The target was the flagellar protein FliJ from Parvularcula sp. Its binding site lay along two helical stretches and the loop between them, where leucine, methionine and alanine side chains formed a nonpolar patch bordered by charged residues.

Target sequence: MTKKKFSETKALLSLTLNRLDVAETALGAALRRLSALDAAIAALVIDRARTADLLSLAAVEPMRRMAALRIEEMRRERRALETECEARQDETRQLLRQRIVLEAELTVLEDGTLRRRRNRA

Starting minibinder, 80 residues: MTLRSKIIEVIRLFLDTADSFVAQHGNKKALKEAKKKLKKLLKEAEAIEDSDDIDDDDMKKLKKIIKKMNKVIEKFFEQQ

In silico complex, binder last:
């Protein structure tokens, strides 16, 4: 009974750790994508702002319009990616709580085993 | 800001921004053609001395570069 419970709890912890590794890797990738997108938006905003002194050149106005459209498109992409990051953060926190519970349960089961050994000796 | 610097800034802004725009909209051939021509014009502009007291020959060269630059950029946008 106790040996079976210990083995089952260890198996559940192993599964939780594997899922946590996957979740943390996915969260890290999403956060790097968000950071890269923020840098791309900032760079394009700066590049567009620098053309304000160049409006005397005929090609600048359509180029500024294209840049503005692209900035708005990237901001929409950013909002979607931010939502993904929040969901992955929530999943990671949930798995961390599960890990903590299972680790605590294993400690209790191990302490019970050690007490039984001492009582026999 | 000198006329030479303005030309260089416009070309560099195009080269820095058009890749991301075309990646979404798909006319990579038009972008490749425009980049090739604009890089050549960039080199021509950079070969002209940057001076507040630009002489008539250099001013004429810069005005020719502007005409070519505008034509390339306008053609690129027409192809989108």
């Amino acid at each position: 009974m106790t040996k079976k419970k210990f083995s089952e709890t260890k198996a559940l912890l192993s599964l939780t750790l594997n899922r946590l590794d996957v979740a943390e890797t996915a969260l890290g990738a999403a956060l790097r994508r968000l950071s890269a997108l923020d840098a791309a938006i900032a760079a394009l905003v700066i590049d567009r702002a620098r053309t304000a002194d160049l409006l005397s050149l005929a090609a600048v106005e359509p180029m500024r319009r294209m840049a503005a459209l692209r900035i708005e498109e990237m901001r929409r992409e950013r909002r979607a990616l931010e939502t993904e990051c929040e969901a992955r953060q929530d999943e990671t926190r949930q798995l961390l709580r599960q890990r903590i519970v299972l680790e605590a349960e294993l400690t209790v089961l191990e302490d019970g085993t050690l007490r039984r050994r001492r009582n026999r000796a | 800001m000198t006329l030479r610097s303005k030309i260089i800034e416009v070309i560099r802004l195009f080269l820095d921004t058009a890749d991301s725009f075309v990646a979404q909209h798909g006319n990579k051939k038009a972008l490749k053609e425009a980049k090739k021509k604009l890089k050549k014009l960039l080199k021509e502009a950079e070969a002209i001395e940057d001076s507040d007291d630009i002489d008539d020959d250099d001013m004429k060269k810069l005005k020719k570069i502007i005409k070519k630059m505008n034509k390339v950029i306008e053609k690129f946008f027409e192809q989108q």

All structures and effects on binding were computed, and none was measured at the bench.

In the starting model, binder helix 1 laid Val10, Leu13, Phe14 and Phe21 across a surface that included target Leu54, Met63 and Met66, while helix 3 contributed Ile66, Asn70, Ile73 and Phe77. Each candidate was made from, and compared with, the best design so far, called the parent sequence.

Candidate 1 carried p.Lys6Phe/p.Gln24Tyr and was predicted to bind worse. On binder helix 1, Lys6 had rested against target Leu54, while Gln24 had touched target Glu73 and hydrogen-bonded to target Glu77. Aromatic rings may have been poor substitutes for these flexible polar side chains, but the variant had no reliable placement on the target in which to check this.

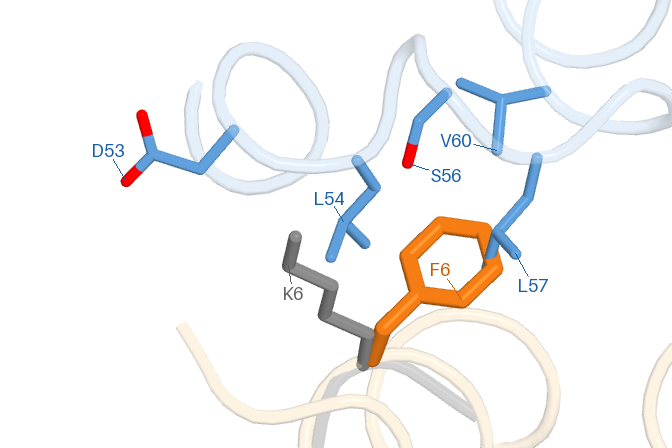
The p.Lys6Phe change, overlaid on the parent pose near target Asp53, Leu54 and Leu57, with the old side chain gray, the new one orange and target residues blue. Dashes in these pictures mark polar contacts in a single prediction; the text counts only contacts that most of the models share.

Candidate 2, p.Leu13Ser/p.Phe77His, underperformed in silico. Leu13 on binder helix 1 had contacted target Asp47, Thr51 and Met63, and Phe77 on helix 3 had covered target Pro62, Met63 and Met66. Both replacements were smaller and more polar, so lost nonpolar packing was a plausible cause, although the new complex could not be modelled with confidence.

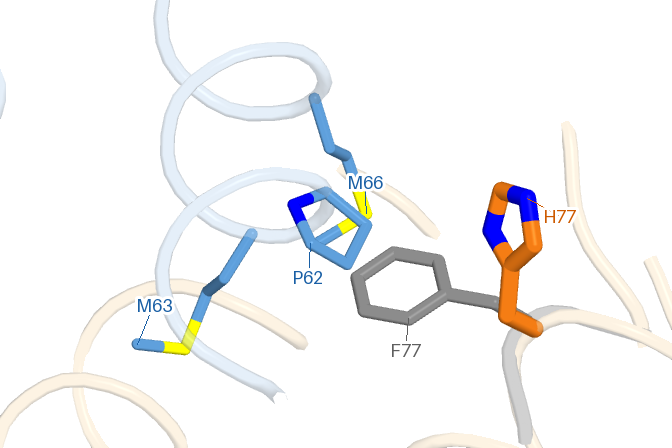
The p.Phe77His change, overlaid on the parent pose beside target Pro62, Met63 and Met66.

With p.Phe14His/p.Asn70Asp in candidate 3, the modelled interaction got weaker. Binder Phe14 had lain against target Met63, and binder Asn70 had hydrogen-bonded to the backbone of target Ala59. Histidine offers less nonpolar surface than phenylalanine, and aspartate lacks the hydrogen-bond donor of asparagine. Either could have mattered, and no dependable pose emerged.

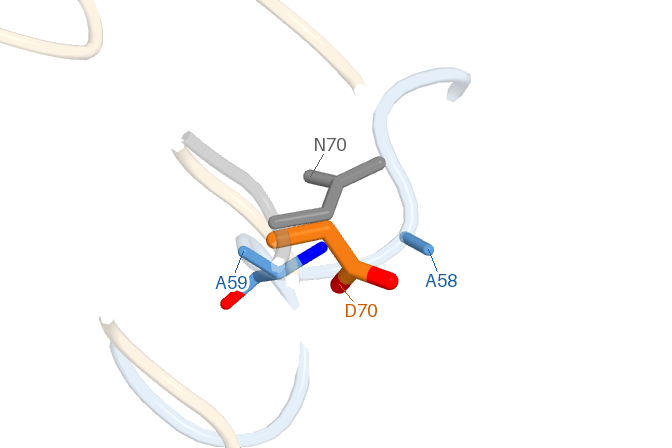
The p.Asn70Asp change, overlaid on the parent pose beside target Ala58 and Ala59.

Candidate 4 introduced p.Glu9Asp/p.Asn70Val, which was predicted to weaken binding. Glu9 on binder helix 1 had only grazed target Arg50 and Leu54. A valine side chain could not reproduce the hydrogen bond from binder Asn70 to target Ala59, a possible explanation left open by the paired changes and an uncertain pose.

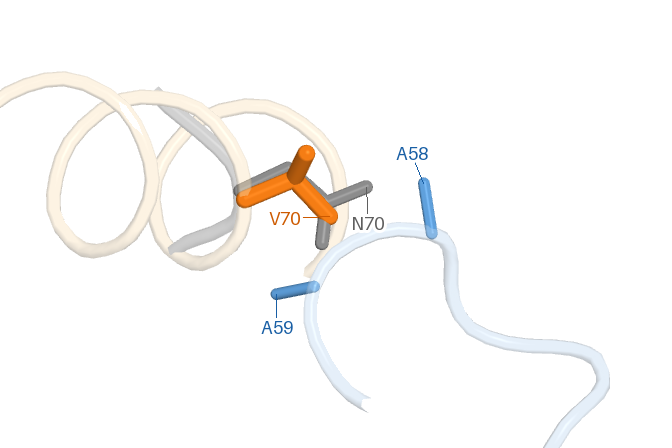
The p.Asn70Val change, overlaid on the parent pose near target Ala58 and Ala59.

Candidate 5, p.Met69Tyr/p.Phe76Leu, was predicted to bind worse. On binder helix 3, Met69 had merely brushed target Leu57, and Phe76 had made no lasting target contact. Such sparse contacts did not explain the result, and the variant could not be placed reliably.

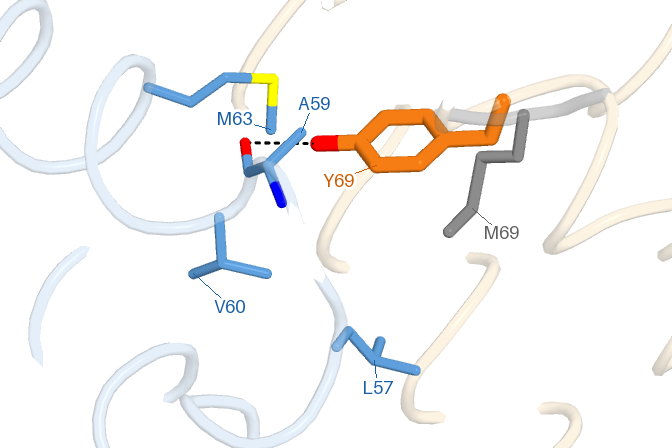
The p.Met69Tyr change with target Leu57, Ala59, Val60 and Met63.

The single change p.Lys6Gln, candidate 6, underperformed in silico. Binder Lys6 had leaned on target Leu54, whereas the glutamine variant had no trustworthy pose. Together with candidate 1, this suggested that the long aliphatic stem or positive charge of lysine was useful here.

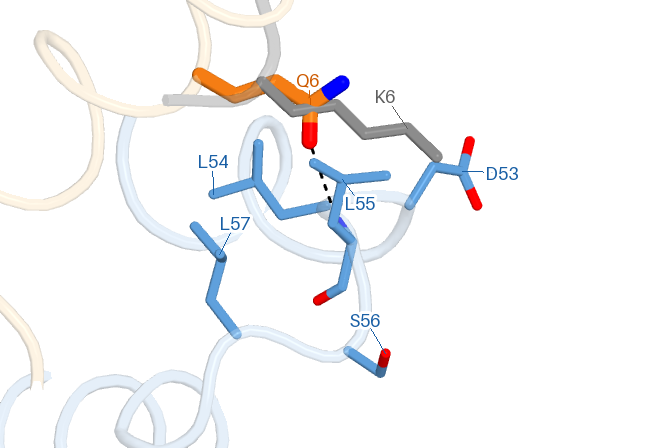
The p.Lys6Gln change beside target residues Asp53 to Leu57.

Candidate 7 combined p.Phe14His/p.Phe77Tyr, and the modelled interaction got weaker. Both binder phenylalanines had touched target Met63, and both replacements added polar groups that may have suited this greasy patch poorly. The new contacts could not be established, and the starting design remained the parent sequence.

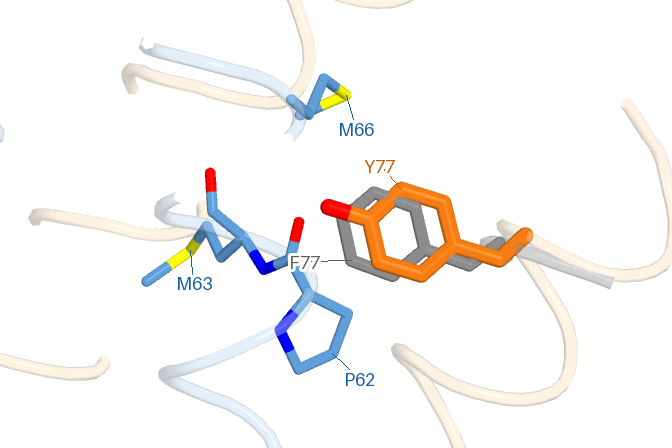
The p.Phe77Tyr change, overlaid on the parent pose beside target Pro62, Met63 and Met66.

Candidate 8, p.Ile66Phe, outperformed the parent sequence in silico. Ile66 on binder helix 3 had packed against target Leu57, yet the new phenylalanine only skimmed target Leu54. The binder as a whole shifted: its Val10 gained target Leu55, its Phe14 and Thr17 gained target Met66, and its Ile73 left target Ala59. The benefit therefore seemed to come from reseating helix 1 more than from the ring's own contact. The change was carried forward.

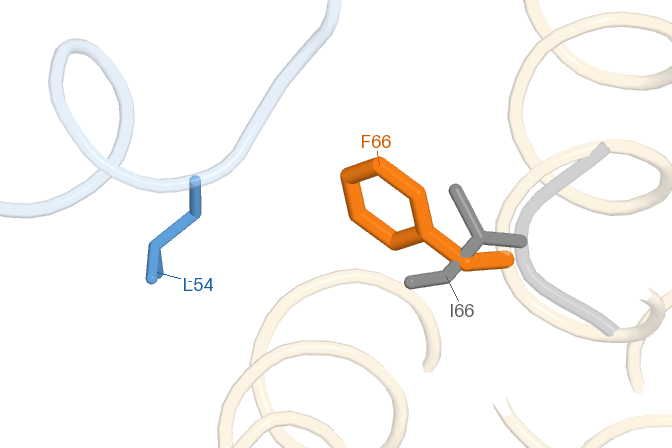
The p.Ile66Phe change near target Leu54, with the old binder overlaid on the new pose.

Candidate 9 carried p.Phe21Tyr/p.Phe66Arg and was predicted to bind better. Binder Tyr21 lay on target Met66 and Leu69, as phenylalanine had, and binder Arg66 likewise kept only a glancing contact with target Leu54. Elsewhere, binder Leu13 gained target Ala67, and binder Asn70 met target Leu55 and hydrogen-bonded to the Leu54 backbone, while binder Met1 left Leu54. More polar side chains may have suited the interface rim, but neither change could be credited alone. Both entered the parent sequence.

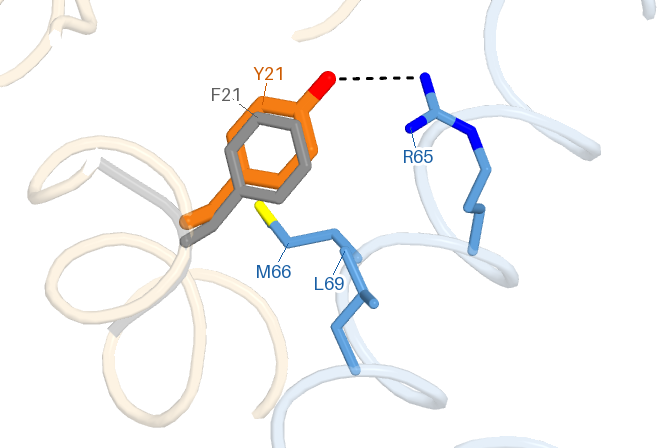
The p.Phe21Tyr change with target Arg65, Met66 and Leu69.

Candidate 10, p.Glu44Gln, left predicted binding about the same. The position lay on binder helix 2, and neither side chain made a persistent contact with the target, which probably explained why removing the charge mattered little. The change was not kept.

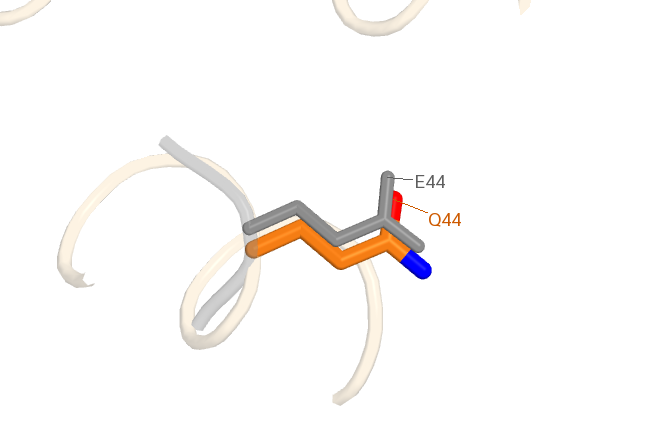
The p.Glu44Gln change, with no target residue near enough to be drawn.

In candidate 11, p.Glu9Val/p.Ala18Ser was predicted to strengthen binding. Binder Glu9 had by now formed a salt bridge with target Arg50, but it also sat near the like charge of target Asp47. Valine simply packed against Asp47, so relief of repulsion may have outweighed the lost bridge. Farther along helix 1, Ser18 touched target Met66 just as alanine had, and binder Leu13 lost target Leu44. The two changes were not tested separately, and both were carried forward.

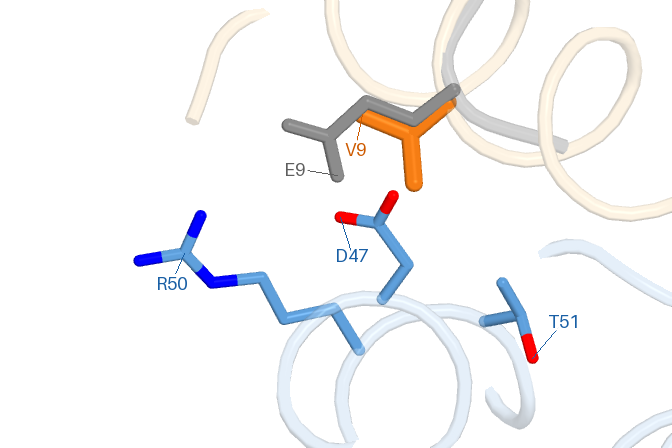
The p.Glu9Val change with target Asp47, Arg50 and Thr51.

Candidate 12, p.Leu13His/p.Thr17Tyr, was predicted to bind far worse. Binder Leu13 had reached target Asp47, Thr51, Met63 and Ala67, whereas histidine reached only Leu44 and Asp47. Binder Tyr17 kept threonine's contacts with target Leu44 and Arg70 but lost Ala67. Binder Ser18 also left target Met66, although binder Ile73 gained target Met63. Two rings a helical turn apart probably fitted this surface less closely than leucine and threonine.

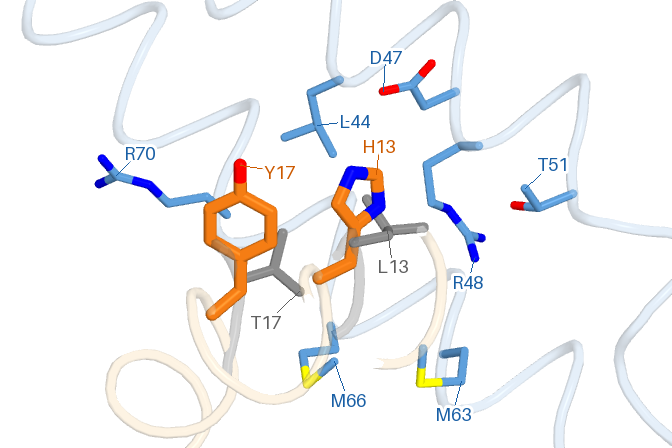
The p.Leu13His/p.Thr17Tyr changes among target Leu44, Asp47, Thr51, Met63 and Arg70.

With p.Met69Val in candidate 13, the modelled interaction was essentially unchanged. Binder Met69 had come to rest on target Leu54. The shorter valine held no stable target contact, and binder Lys6 also lost its packing against Leu54. These contacts appeared dispensable, but the parent sequence was retained.

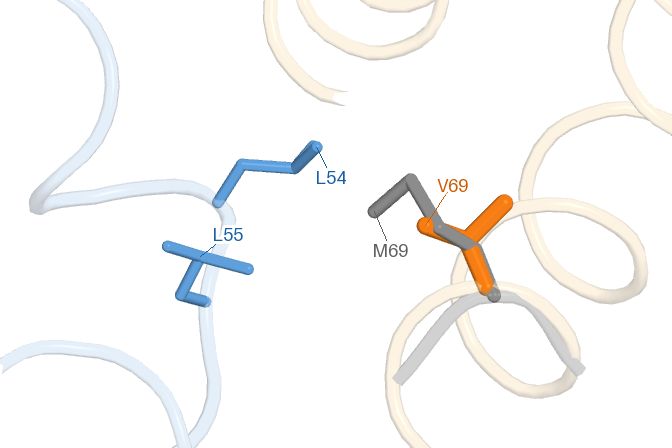
The p.Met69Val change near target Leu54 and Leu55.

Candidate 14, p.Phe76Met/p.Phe77Ile, underperformed by a wide margin in silico. Binder Phe76 had only grazed target Met66, while Phe77 had spanned target Pro62, Met63 and Met66. Exchanging that broad ring for a branched side chain was the likelier cause, though the changes were not separated and no credible pose was obtained.

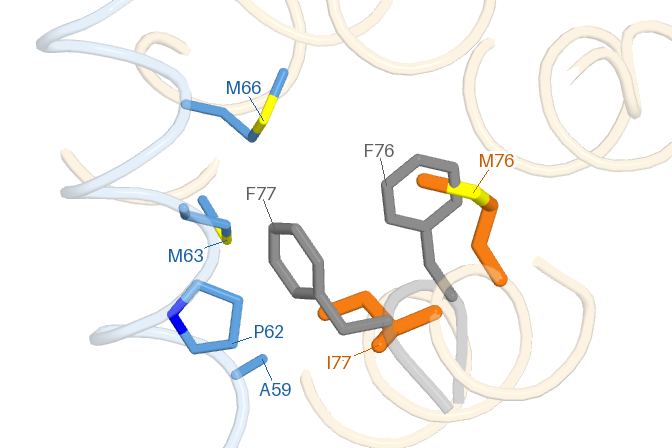
The p.Phe76Met/p.Phe77Ile changes with target Ala59, Pro62, Met63 and Met66.

Candidate 15 carried p.Arg66Ser and was predicted to bind about as well as the parent sequence. Binder Arg66 had lain against target Leu54, which serine scarcely reached, while binder Thr17 gained target Met66. Neither length nor positive charge seemed essential at this position. Arginine stayed in place.

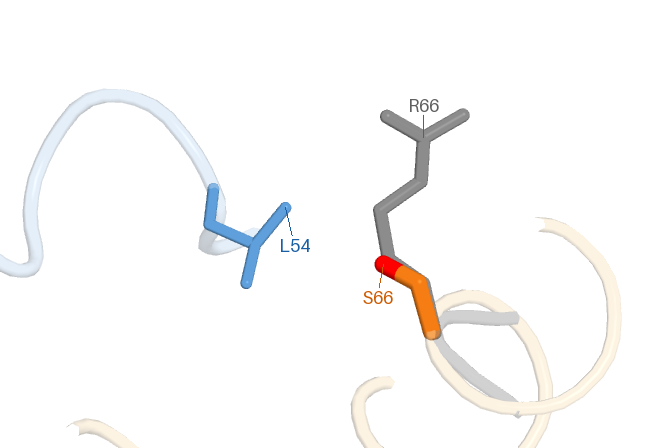
The p.Arg66Ser change beside target Leu54.

In candidate 16, p.Phe77Tyr was predicted to weaken binding greatly. Tyrosine kept target Pro62 and Met63 but exchanged Met66 for Ala59, and the binder moved. Its Lys6 lost a salt bridge to target Asp53, and its Val10 left target Thr51 and Leu54. Binder Val9 and Leu13 gained target Arg50 and Arg64, respectively, but binder Arg12 approached the like charge of Arg50. A single added hydroxyl, presumably hard to accommodate against nonpolar residues, appeared to disturb contacts across the interface.

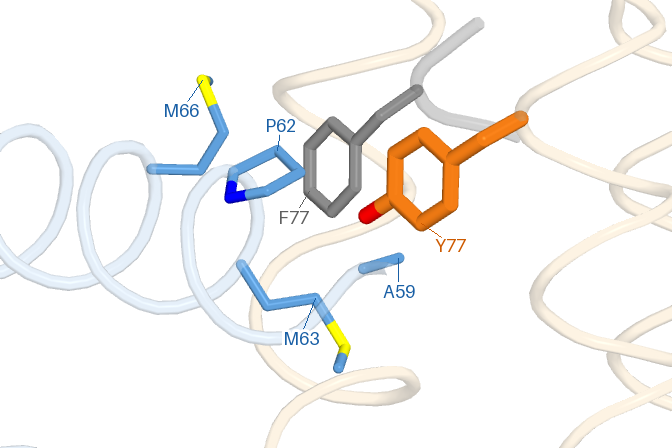
The p.Phe77Tyr change with target Ala59, Pro62, Met63 and Met66.

Candidate 17, p.Met1Asp, performed on a par with the parent sequence in silico. At the binder's amino terminus, packing against target Arg50 gave way to a salt bridge with the same residue. Exposed ion pairs compete with water, which may explain why the exchange brought no clear gain. It was not adopted.

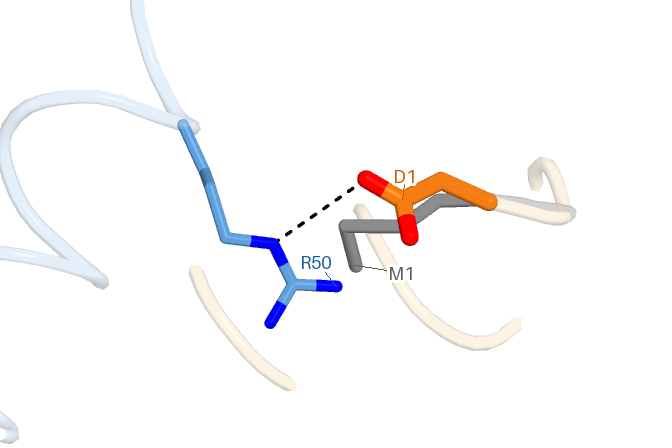
The p.Met1Asp change beside target Arg50.

With p.Phe76Leu in candidate 18, the modelled interaction got weaker. Binder Phe76 had brushed target Met66, and leucine made no consistent target contact, although binder Thr17 and Ile73 gained target Met66 and Met63, respectively. These contacts did not account for the decline. The ring may instead have supported the binder's own helical packing.

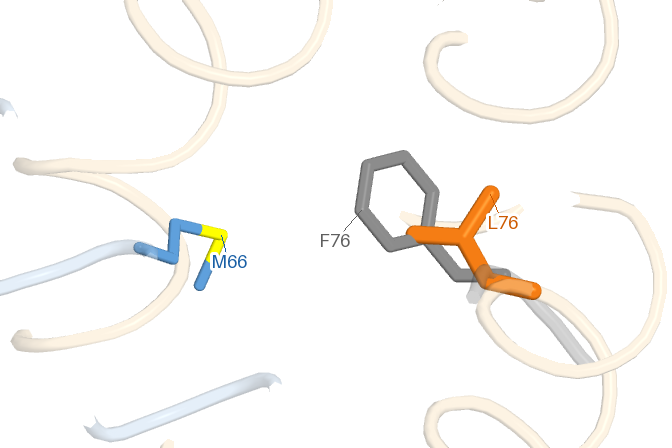
The p.Phe76Leu change near target Met66.

Candidate 19, p.Gln24Ile/p.Phe77Leu, was predicted to bind much worse. Binder Gln24 no longer had a regular partner on the target, whereas Phe77 still covered target Pro62, Met63 and Met66. Leucine, though hydrophobic, may have lacked the area or shape to replace the ring. That reading remained tentative because two residues changed and the variant's pose was unresolved.

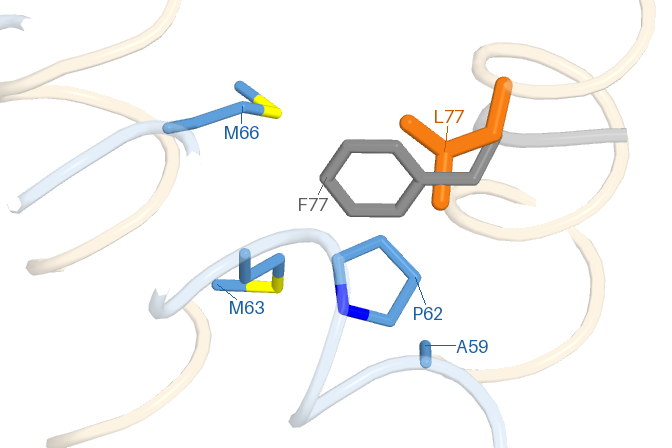
The p.Phe77Leu change with target Ala59, Pro62, Met63 and Met66.

The best design overall was candidate 11, which differed from the start by p.Glu9Val/p.Ala18Ser/p.Phe21Tyr/p.Ile66Arg. It was predicted to bind far better than the starting design, and its interface was modelled with confidence.

Final sequence: MTLRSKIIVVIRLFLDTSDSYVAQHGNKKALKEAKKKLKKLLKEAEAIEDSDDIDDDDMKKLKKIRKKMNKVIEKFFEQQ

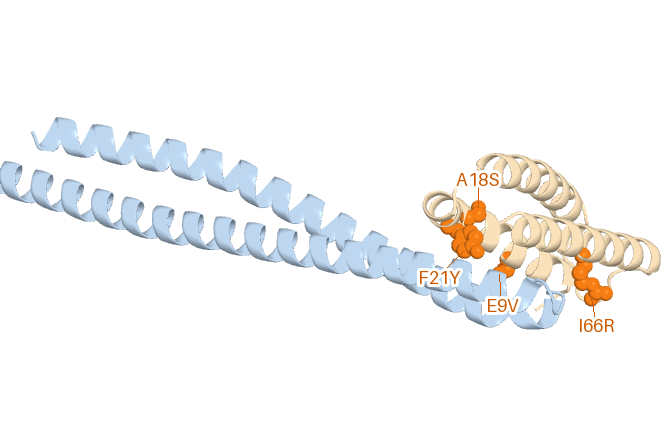
The whole final complex, with the target pale blue, the binder pale orange and side chains that differ from the start shown as orange spheres.

For this target, the predictions favored a nonpolar binder face centered on target Met63 and Met66. Binder Leu13, Phe14 and Phe77 covered that center, Val10 extended it toward target Leu54 and Leu55, and a compact Thr17 and an aromatic residue at position 21 continued it along helix 1. Phenylalanine at position 77 was the clearest preference, since every candidate that replaced it fared worse, although only tyrosine was tested alone. Binder Phe76 was also preferred to leucine despite its scant contact.

Around this center, the predictions favored keeping binder Lys6 beside target Asp53 and Leu54. On the evidence of paired changes, they also favored binder Asn70, which hydrogen-bonded to the backbone of target Leu54 and Ser56, and an uncharged residue at binder position 9, opposite target Asp47. Binder positions 1, 44, 66 and 69 each tolerated at least one alternative. The modelled outcomes argued against placing an acid next to target Asp47, putting rings at both binder positions 13 and 17, or bringing polar groups onto the patch around target Met63.